# Designing a nanobody against a DUF4783 domain

The target is a DUF4783 domain-containing protein from a Bacteroidia bacterium.

Target sequence: MKHLSSFTKCSALFALLMLANLSFALAQPNAKVENAFAAGDAAELALLFNSTVEIRILDEENVYAKQQAAVVLDTFFRKYSPSSFSVQHRNNRDNNSFIIGTLQCQSDSFRVSIFLKDSNATQKITQISISKAANF

Starting nanobody, numbered sequentially along the chain: EVQLVESGGGLVQAGGSLGLSCSASGLTSSLLEMGWYRQAPGKQREFVARIFEYWFRDYADTVKGRFTISRDNAKNTVYLQMNSLKPEDTAVYYCSSLDDDDNEYWGQGTLVTVSS

All structures and outcomes here are computed predictions, and real binding may differ.

## Mutant 1

Swapping the binder's Leu32 to Ile, Phe52 to Tyr and Glu53 to Lys is a predicted setback relative to the parent, the best design so far. In the parent, Leu32 of CDR1 rests against target His89 and Ile100. In CDR2, Phe52 meets target Phe98, while Glu53 forms a salt bridge with Arg111 and a hydrogen bond to Ser113. The mutant has no reliable pose, but lysine would plausibly repel that arginine.

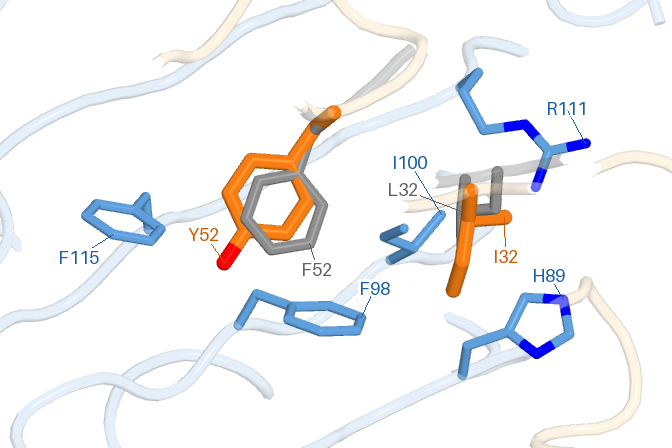
Phe52 to Tyr and Leu32 to Ile near target His89, Phe98 and Ile100, with old side chains gray, new ones orange and target residues blue. In every panel, a dashed line is a polar contact in that particular model; only those that persist from model to model count as bonds in the text.

## Mutant 2

Phe56 to His, Arg57 to Met and Asp102 to Gly are together expected to destabilize binding. The parent's Phe56 lies against target Phe115 and Gln127, Arg57 grazes Gln127, and Asp102 in CDR3 hydrogen-bonds to target His89. The new contacts are uncertain, though histidine offers a less hydrophobic ring and glycine has no side chain to bond with.

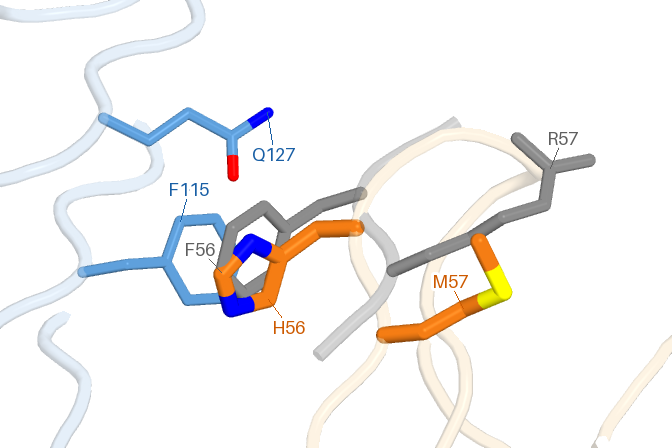
Phe56 to His and Arg57 to Met beside target Phe115 and Gln127.

## Mutant 3

With Glu53 to Met, Tyr54 to Gly and Asp99 to Gln, the modelled association deteriorates, and the pose is unresolved. Neither Tyr54 nor Asp99 has a steady partner in the parent. Suspicion therefore falls on position 53, where methionine cannot form a salt bridge with target Arg111.

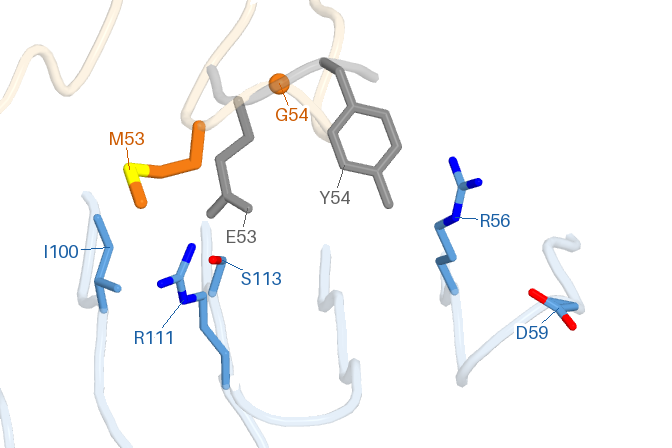
Glu53 to Met and Tyr54 to Gly near target Arg56, Arg111 and Ser113.

## Mutant 4

The mutant with Leu32 to Lys, Phe52 to Leu and Phe56 to Trp is predicted to engage the target less strongly than the parent. It cannot be placed with confidence. Lysine would bring charge near target Ile100, leucine would reshape the contact with Phe98, and tryptophan would need more room beside Phe115, but these effects cannot be separated.

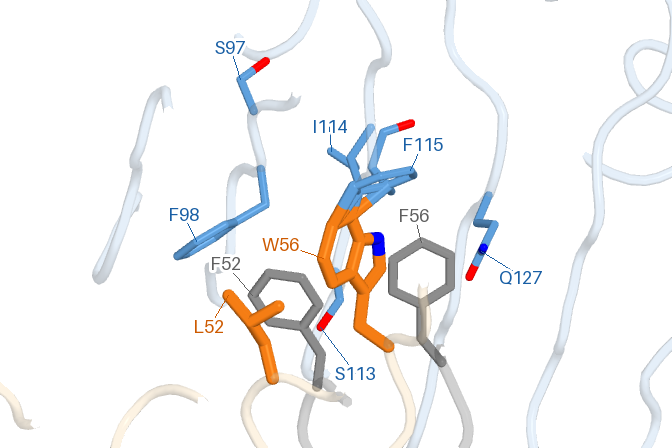
Phe56 to Trp and Phe52 to Leu near target Phe98, Phe115 and Gln127.

## Mutant 5

Glu33 to Trp, Phe52 to Ser and Tyr54 to Glu are expected to leave the binder attached less tightly. No dependable pose emerges. The swaps remove Glu33's salt bridge with target Arg93, and serine is probably too small and polar to cover target Phe98 as Phe52 does.

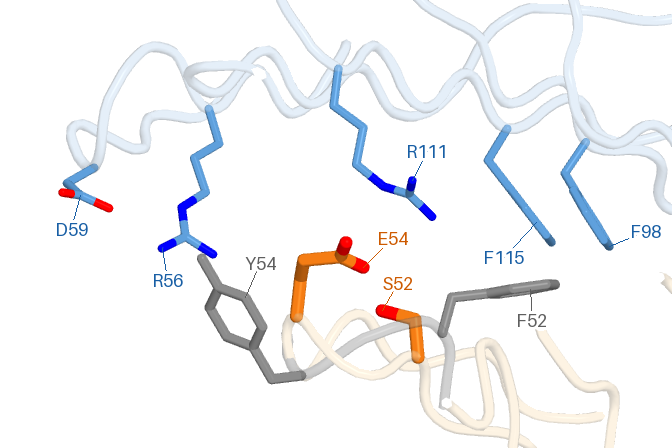
Tyr54 to Glu and Phe52 to Ser, overlaid on the parent's pose near target Arg56 and Phe98.

## Mutant 6

The mutant with Leu32 to Val and Tyr54 to Gly shows essentially unchanged predicted binding. Valine still reaches target His89 and Ile100, and glycine, like tyrosine, has no steady partner. Elsewhere, binder Tyr37 loses its hydrogen bond to target Asp94, Asp58 leaves target Phe115, and Leu98 leaves target Phe98. The smaller residues seem tolerated, but the starting design remains the parent.

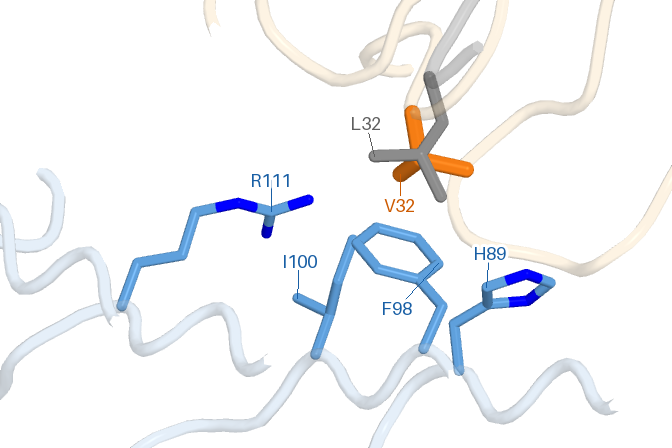
Leu32 to Val beside target His89 and Ile100.

## Mutant 7

Arg50 to Lys, Asp99 to Tyr and Asp101 to Leu amount to a predicted setback, with no trustworthy pose. The parent's Arg50, in CDR2, forms a salt bridge with target Asp94 despite the like charge of Arg93 nearby. Lysine keeps the charge but lacks arginine's broad hydrogen-bonding group, which may matter. Of the two CDR3 aspartates, only Asp101 brushes the target, at His89.

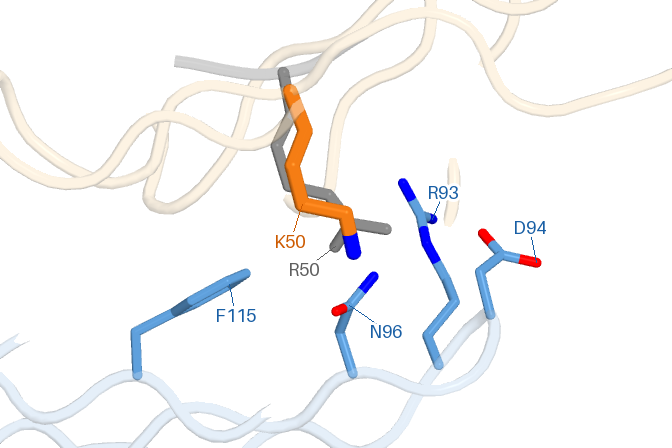
Arg50 to Lys near target Arg93, Asp94 and Asn96.

## Mutant 8

Arg50 to Lys, now with Asp102 to Ile and Glu104 to Lys, is computed to destabilize binding. Again the pose is uncertain. Isoleucine cannot supply Asp102's hydrogen bond to target His89, and Lys104 replaces a salt-bridge partner of target Arg93 with a like charge. Either could hurt regardless of position 50.

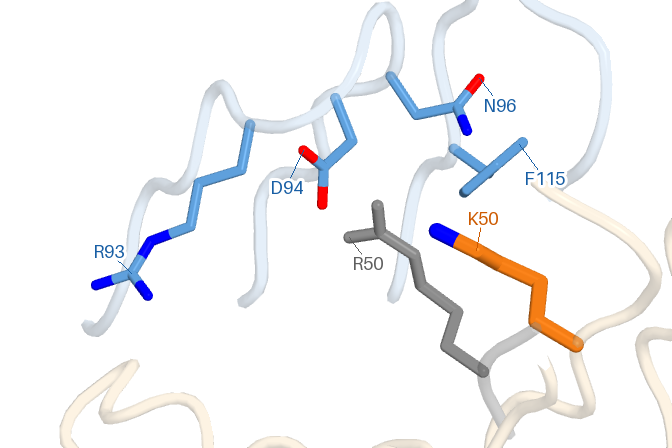
Arg50 to Lys beside target Asp94, with Arg93 and Phe115 also drawn.

## Mutant 9

With Leu32 to Phe, Asp58 to Phe and Tyr59 to Gly, the predicted association weakens and the placement becomes doubtful. In CDR2, the parent's Asp58 hydrogen-bonds to target Asn96, touches Phe115 and pairs with Lys117, which Tyr59 only skims. Phenylalanine cannot make those polar interactions, and the ring at 32 may crowd target His89 and Ile100.

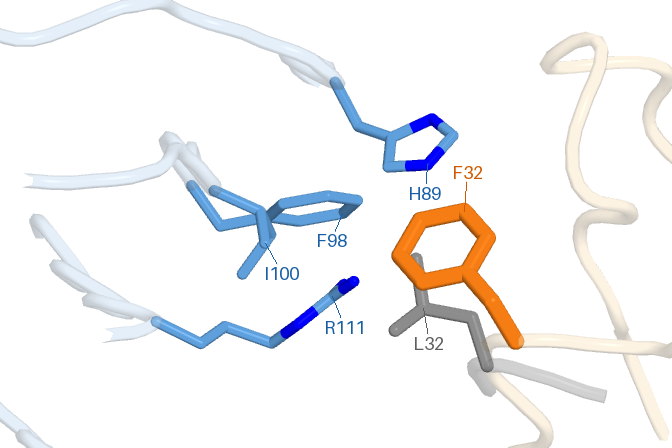
Leu32 to Phe near target His89, Phe98 and Ile100.

## Mutant 10

The mutant carrying Tyr54 to Phe, Phe56 to Arg and Asp58 to Pro is expected to hold the target less strongly than the parent. Its contacts are unresolved. Position 54 has no steady contact to lose, so likelier causes are the charge introduced beside target Phe115 and a proline that constrains the backbone while giving up Asp58's polar bonds.

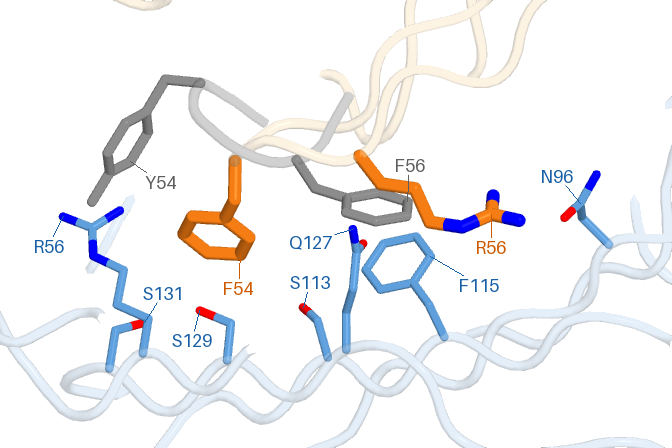
Phe56 to Arg and Tyr54 to Phe near target Arg56, Phe115 and Gln127.

## Mutant 11

Asp58 to Trp and Asp102 to Ala probably loosen binding, according to the prediction, which finds no secure pose. Both replace a small acid with a hydrophobic side chain, plausibly sacrificing bonds to target Asn96 and Lys117 in CDR2 and to His89 in CDR3.

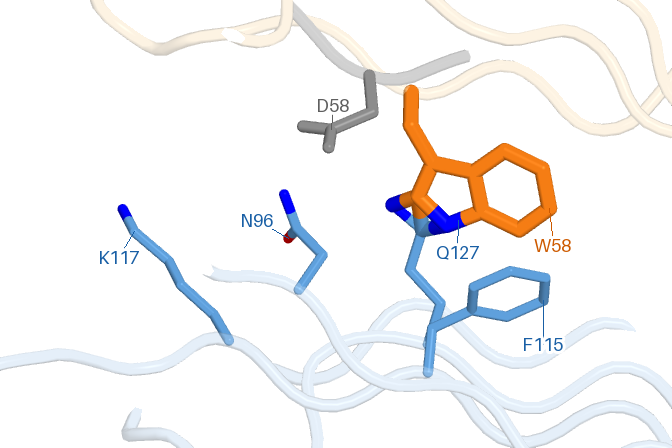
Asp58 to Trp among target Asn96, Phe115 and Lys117.

## Mutant 12

The mutant with Ile51 to Trp, Phe52 to Leu and Tyr54 to Gly shows far better predicted binding and becomes the parent. Leu52 keeps the contact with target Phe98 and adds Phe115. Gly54 lightly touches target Arg56, Ser113 and Ser129, while position 51 still has no steady partner. Binder Glu33 gains contacts with target Asn91 and Phe98, and Glu53 with Ile100, although Trp55 leaves target Ser129 and Leu98 leaves Phe98.

Smaller residues at 52 and 54 may let CDR2 settle closer. Yet both swaps appear in earlier mutants that bring no gain, so context matters, and an indirect role for Trp51 remains possible.

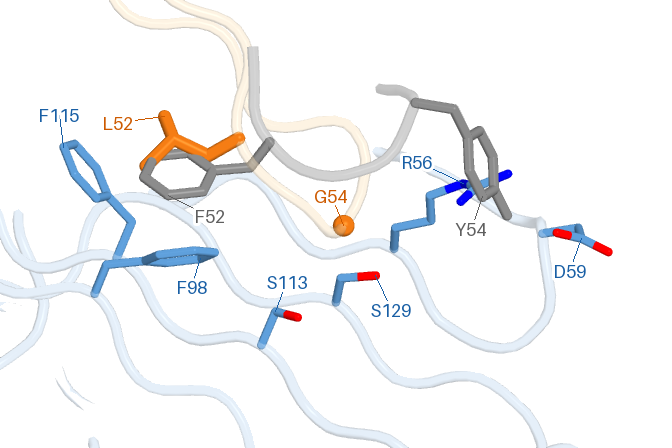
Phe52 to Leu and Tyr54 to Gly near target Arg56, Phe98, Ser113 and Phe115.

## Mutant 13

Leu32 to Val, Glu33 to Met and Leu52 to Ile yield a predicted improvement, and all three are carried forward. Val32 still meets target His89 and Ile100, and Ile52 still meets Phe98 and Phe115. Met33 gives up all of glutamate's steady contacts, including the salt bridge with target Arg93.

The pose shifts. Binder Arg50 gains hydrogen bonds to target Asn91 and the Asn96 backbone, and framework Phe47 reaches target Asn95. Meanwhile Phe56 loses touch with target Phe98, Arg57 loses a backbone hydrogen bond to Gln127, and Asp58 loses its salt bridge with Lys117. Arg50's new bonds may help offset these losses.

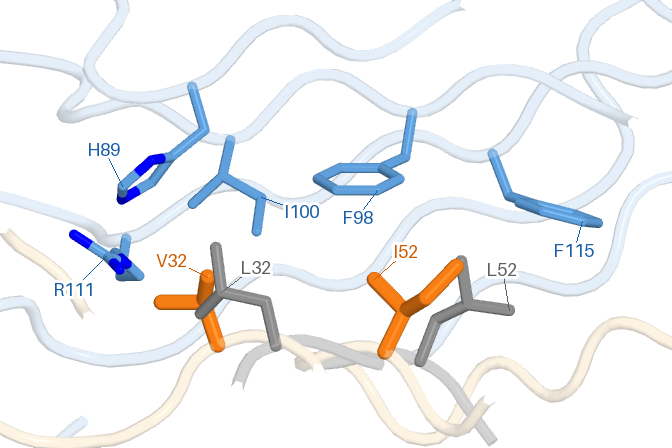
Leu32 to Val and Leu52 to Ile near target His89, Phe98, Ile100 and Phe115.

## Mutant 14

Arg57 to Lys and Asp102 to Gln are computed to stabilize binding, giving a new parent. Position 57 only brushes target Phe115 before and after. Gln102 trades aspartate's hydrogen bond with target His89 for one to the backbone of Gln88. Its longer, neutral amide may suit this strand, though neither swap is tested alone.

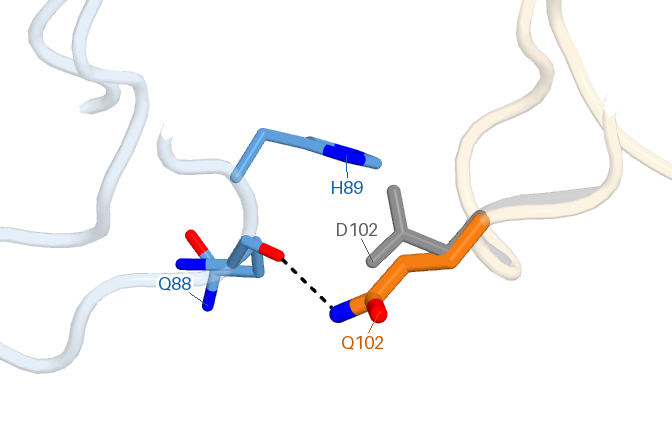
Asp102 to Gln beside target Gln88 and His89.

## Mutant 15

With Arg50 to Ile, Gly54 to Leu and Asp58 to Val, the modelled association deteriorates sharply, and the binder adopts a different pose. Ile50 and Val58 still touch target Phe98 and Phe115, respectively, but the hydrogen bonds to Asn91 and Asn96 vanish. Position 54 moves from skimming target Ser113 and Ser129 to skimming Asn135 and Phe136. Hydrophobic contact alone apparently cannot preserve the parent's orientation.

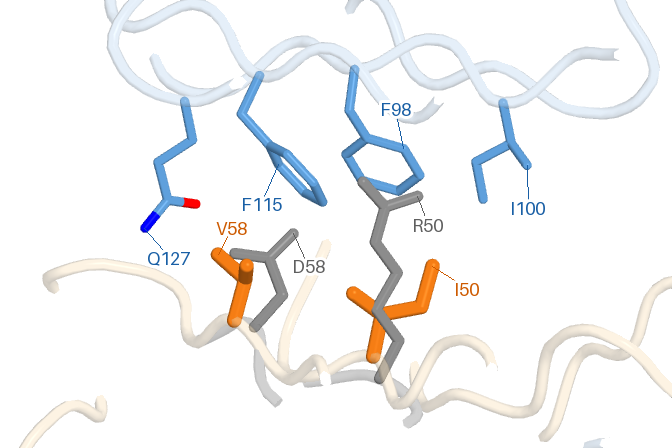
Arg50 to Ile and Asp58 to Val near target Phe98 and Phe115, with the parent overlaid on the new pose.

## Mutant 16

The mutant with Phe56 to Leu, Lys57 to Asp and Asp58 to Asn is predicted to engage the target far less strongly than the parent, with no clear pose. The parent's Phe56 spans target Ser113 to Phe115 and Gln127 to Ser129, a surface that leucine may cover poorly. The other swaps reverse a charge near target Phe115 and neutralize Asn96's bonding partner, so the cause stays open.

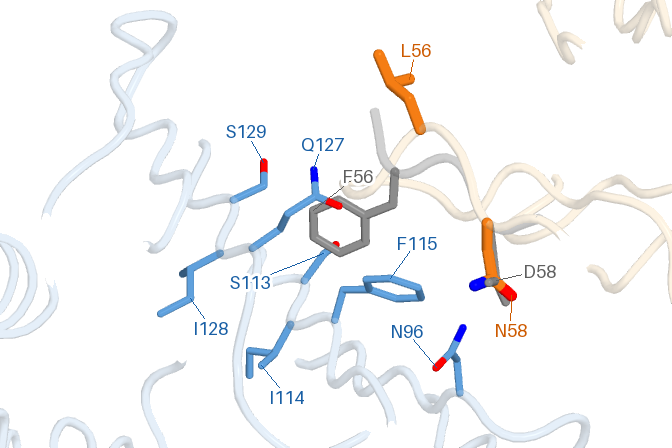
Phe56 to Leu and Asp58 to Asn, overlaid on the parent's pose near target Asn96, Phe115 and Gln127.

## Mutant 17

Trp55 to Phe and Phe56 to Val probably weaken predicted binding. Phe55 still lies against target Arg56, but Val56 retains only Phe115 and Gln127 from phenylalanine's broad patch. Binder Phe47 also loses contact with target Asp94. The shrunken footprint at 56 is the most plausible explanation.

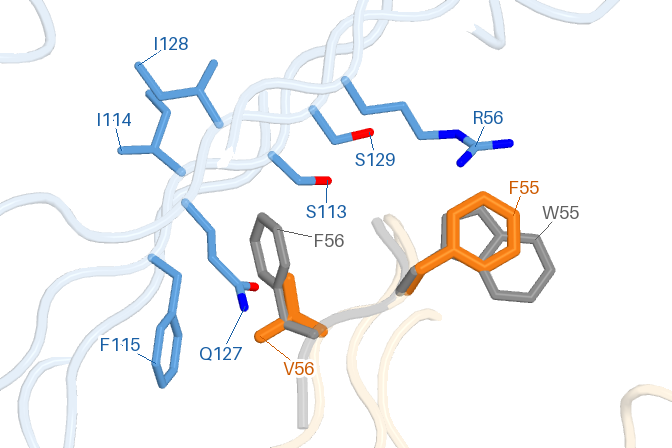
Phe56 to Val and Trp55 to Phe near target Arg56, Phe115 and Gln127.

## What the target asks of a binder

Mutant 14 is the best design overall, with a confidently modelled interface and far better predicted binding than the start. It carries Val32, Met33, Trp51, Ile52, Gly54, Lys57 and Gln102.

Final sequence: EVQLVESGGGLVQAGGSLGLSCSASGLTSSLVMMGWYRQAPGKQREFVARWIEGWFKDYADTVKGRFTISRDNAKNTVYLQMNSLKPEDTAVYYCSSLDDDQNEYWGQGTLVTVSS

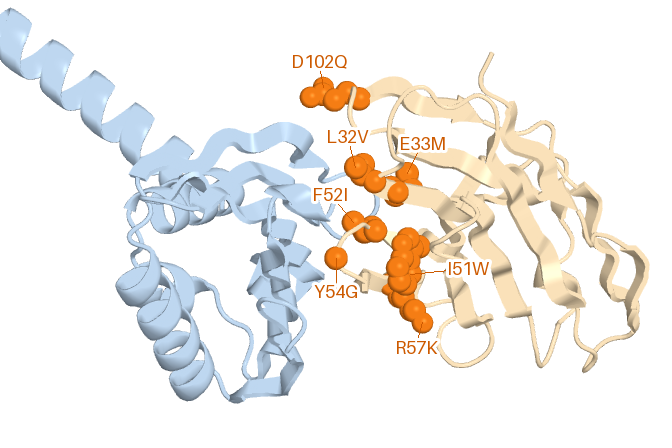
The final complex, with the target pale blue, the binder pale orange and the changed side chains as orange spheres.

The predictions favor a hydrophobic CDR2 laid across the target's strands: a branched aliphatic residue at 52 against target Phe98 and Phe115, a small neighbor at 54, an aromatic at 55 against target Arg56, and phenylalanine at 56 across Phe115 and Gln127. In CDR1, compact Val32 suffices beside target His89.

Polar residues appear to set the orientation. Binder Arg50 bonds to target Asn91 and Asn96, Asp58 to Asn96, and framework Tyr37 to Asp94. Binder Glu53 and Asp100 pair with target Arg111, Glu104 pairs with Arg93, and Gln102 reaches the Gln88 backbone. Not every salt bridge seems necessary, since those from positions 33 and 58 disappear in a mutant that improves.

The predictions disfavor replacing Arg50, Glu53, Phe56 or Asp58, putting positive charge opposite the target's arginines, and stripping hydrogen-bonding ability from position 102. Every mutant changes several residues, however, so these preferences are inferred from combinations.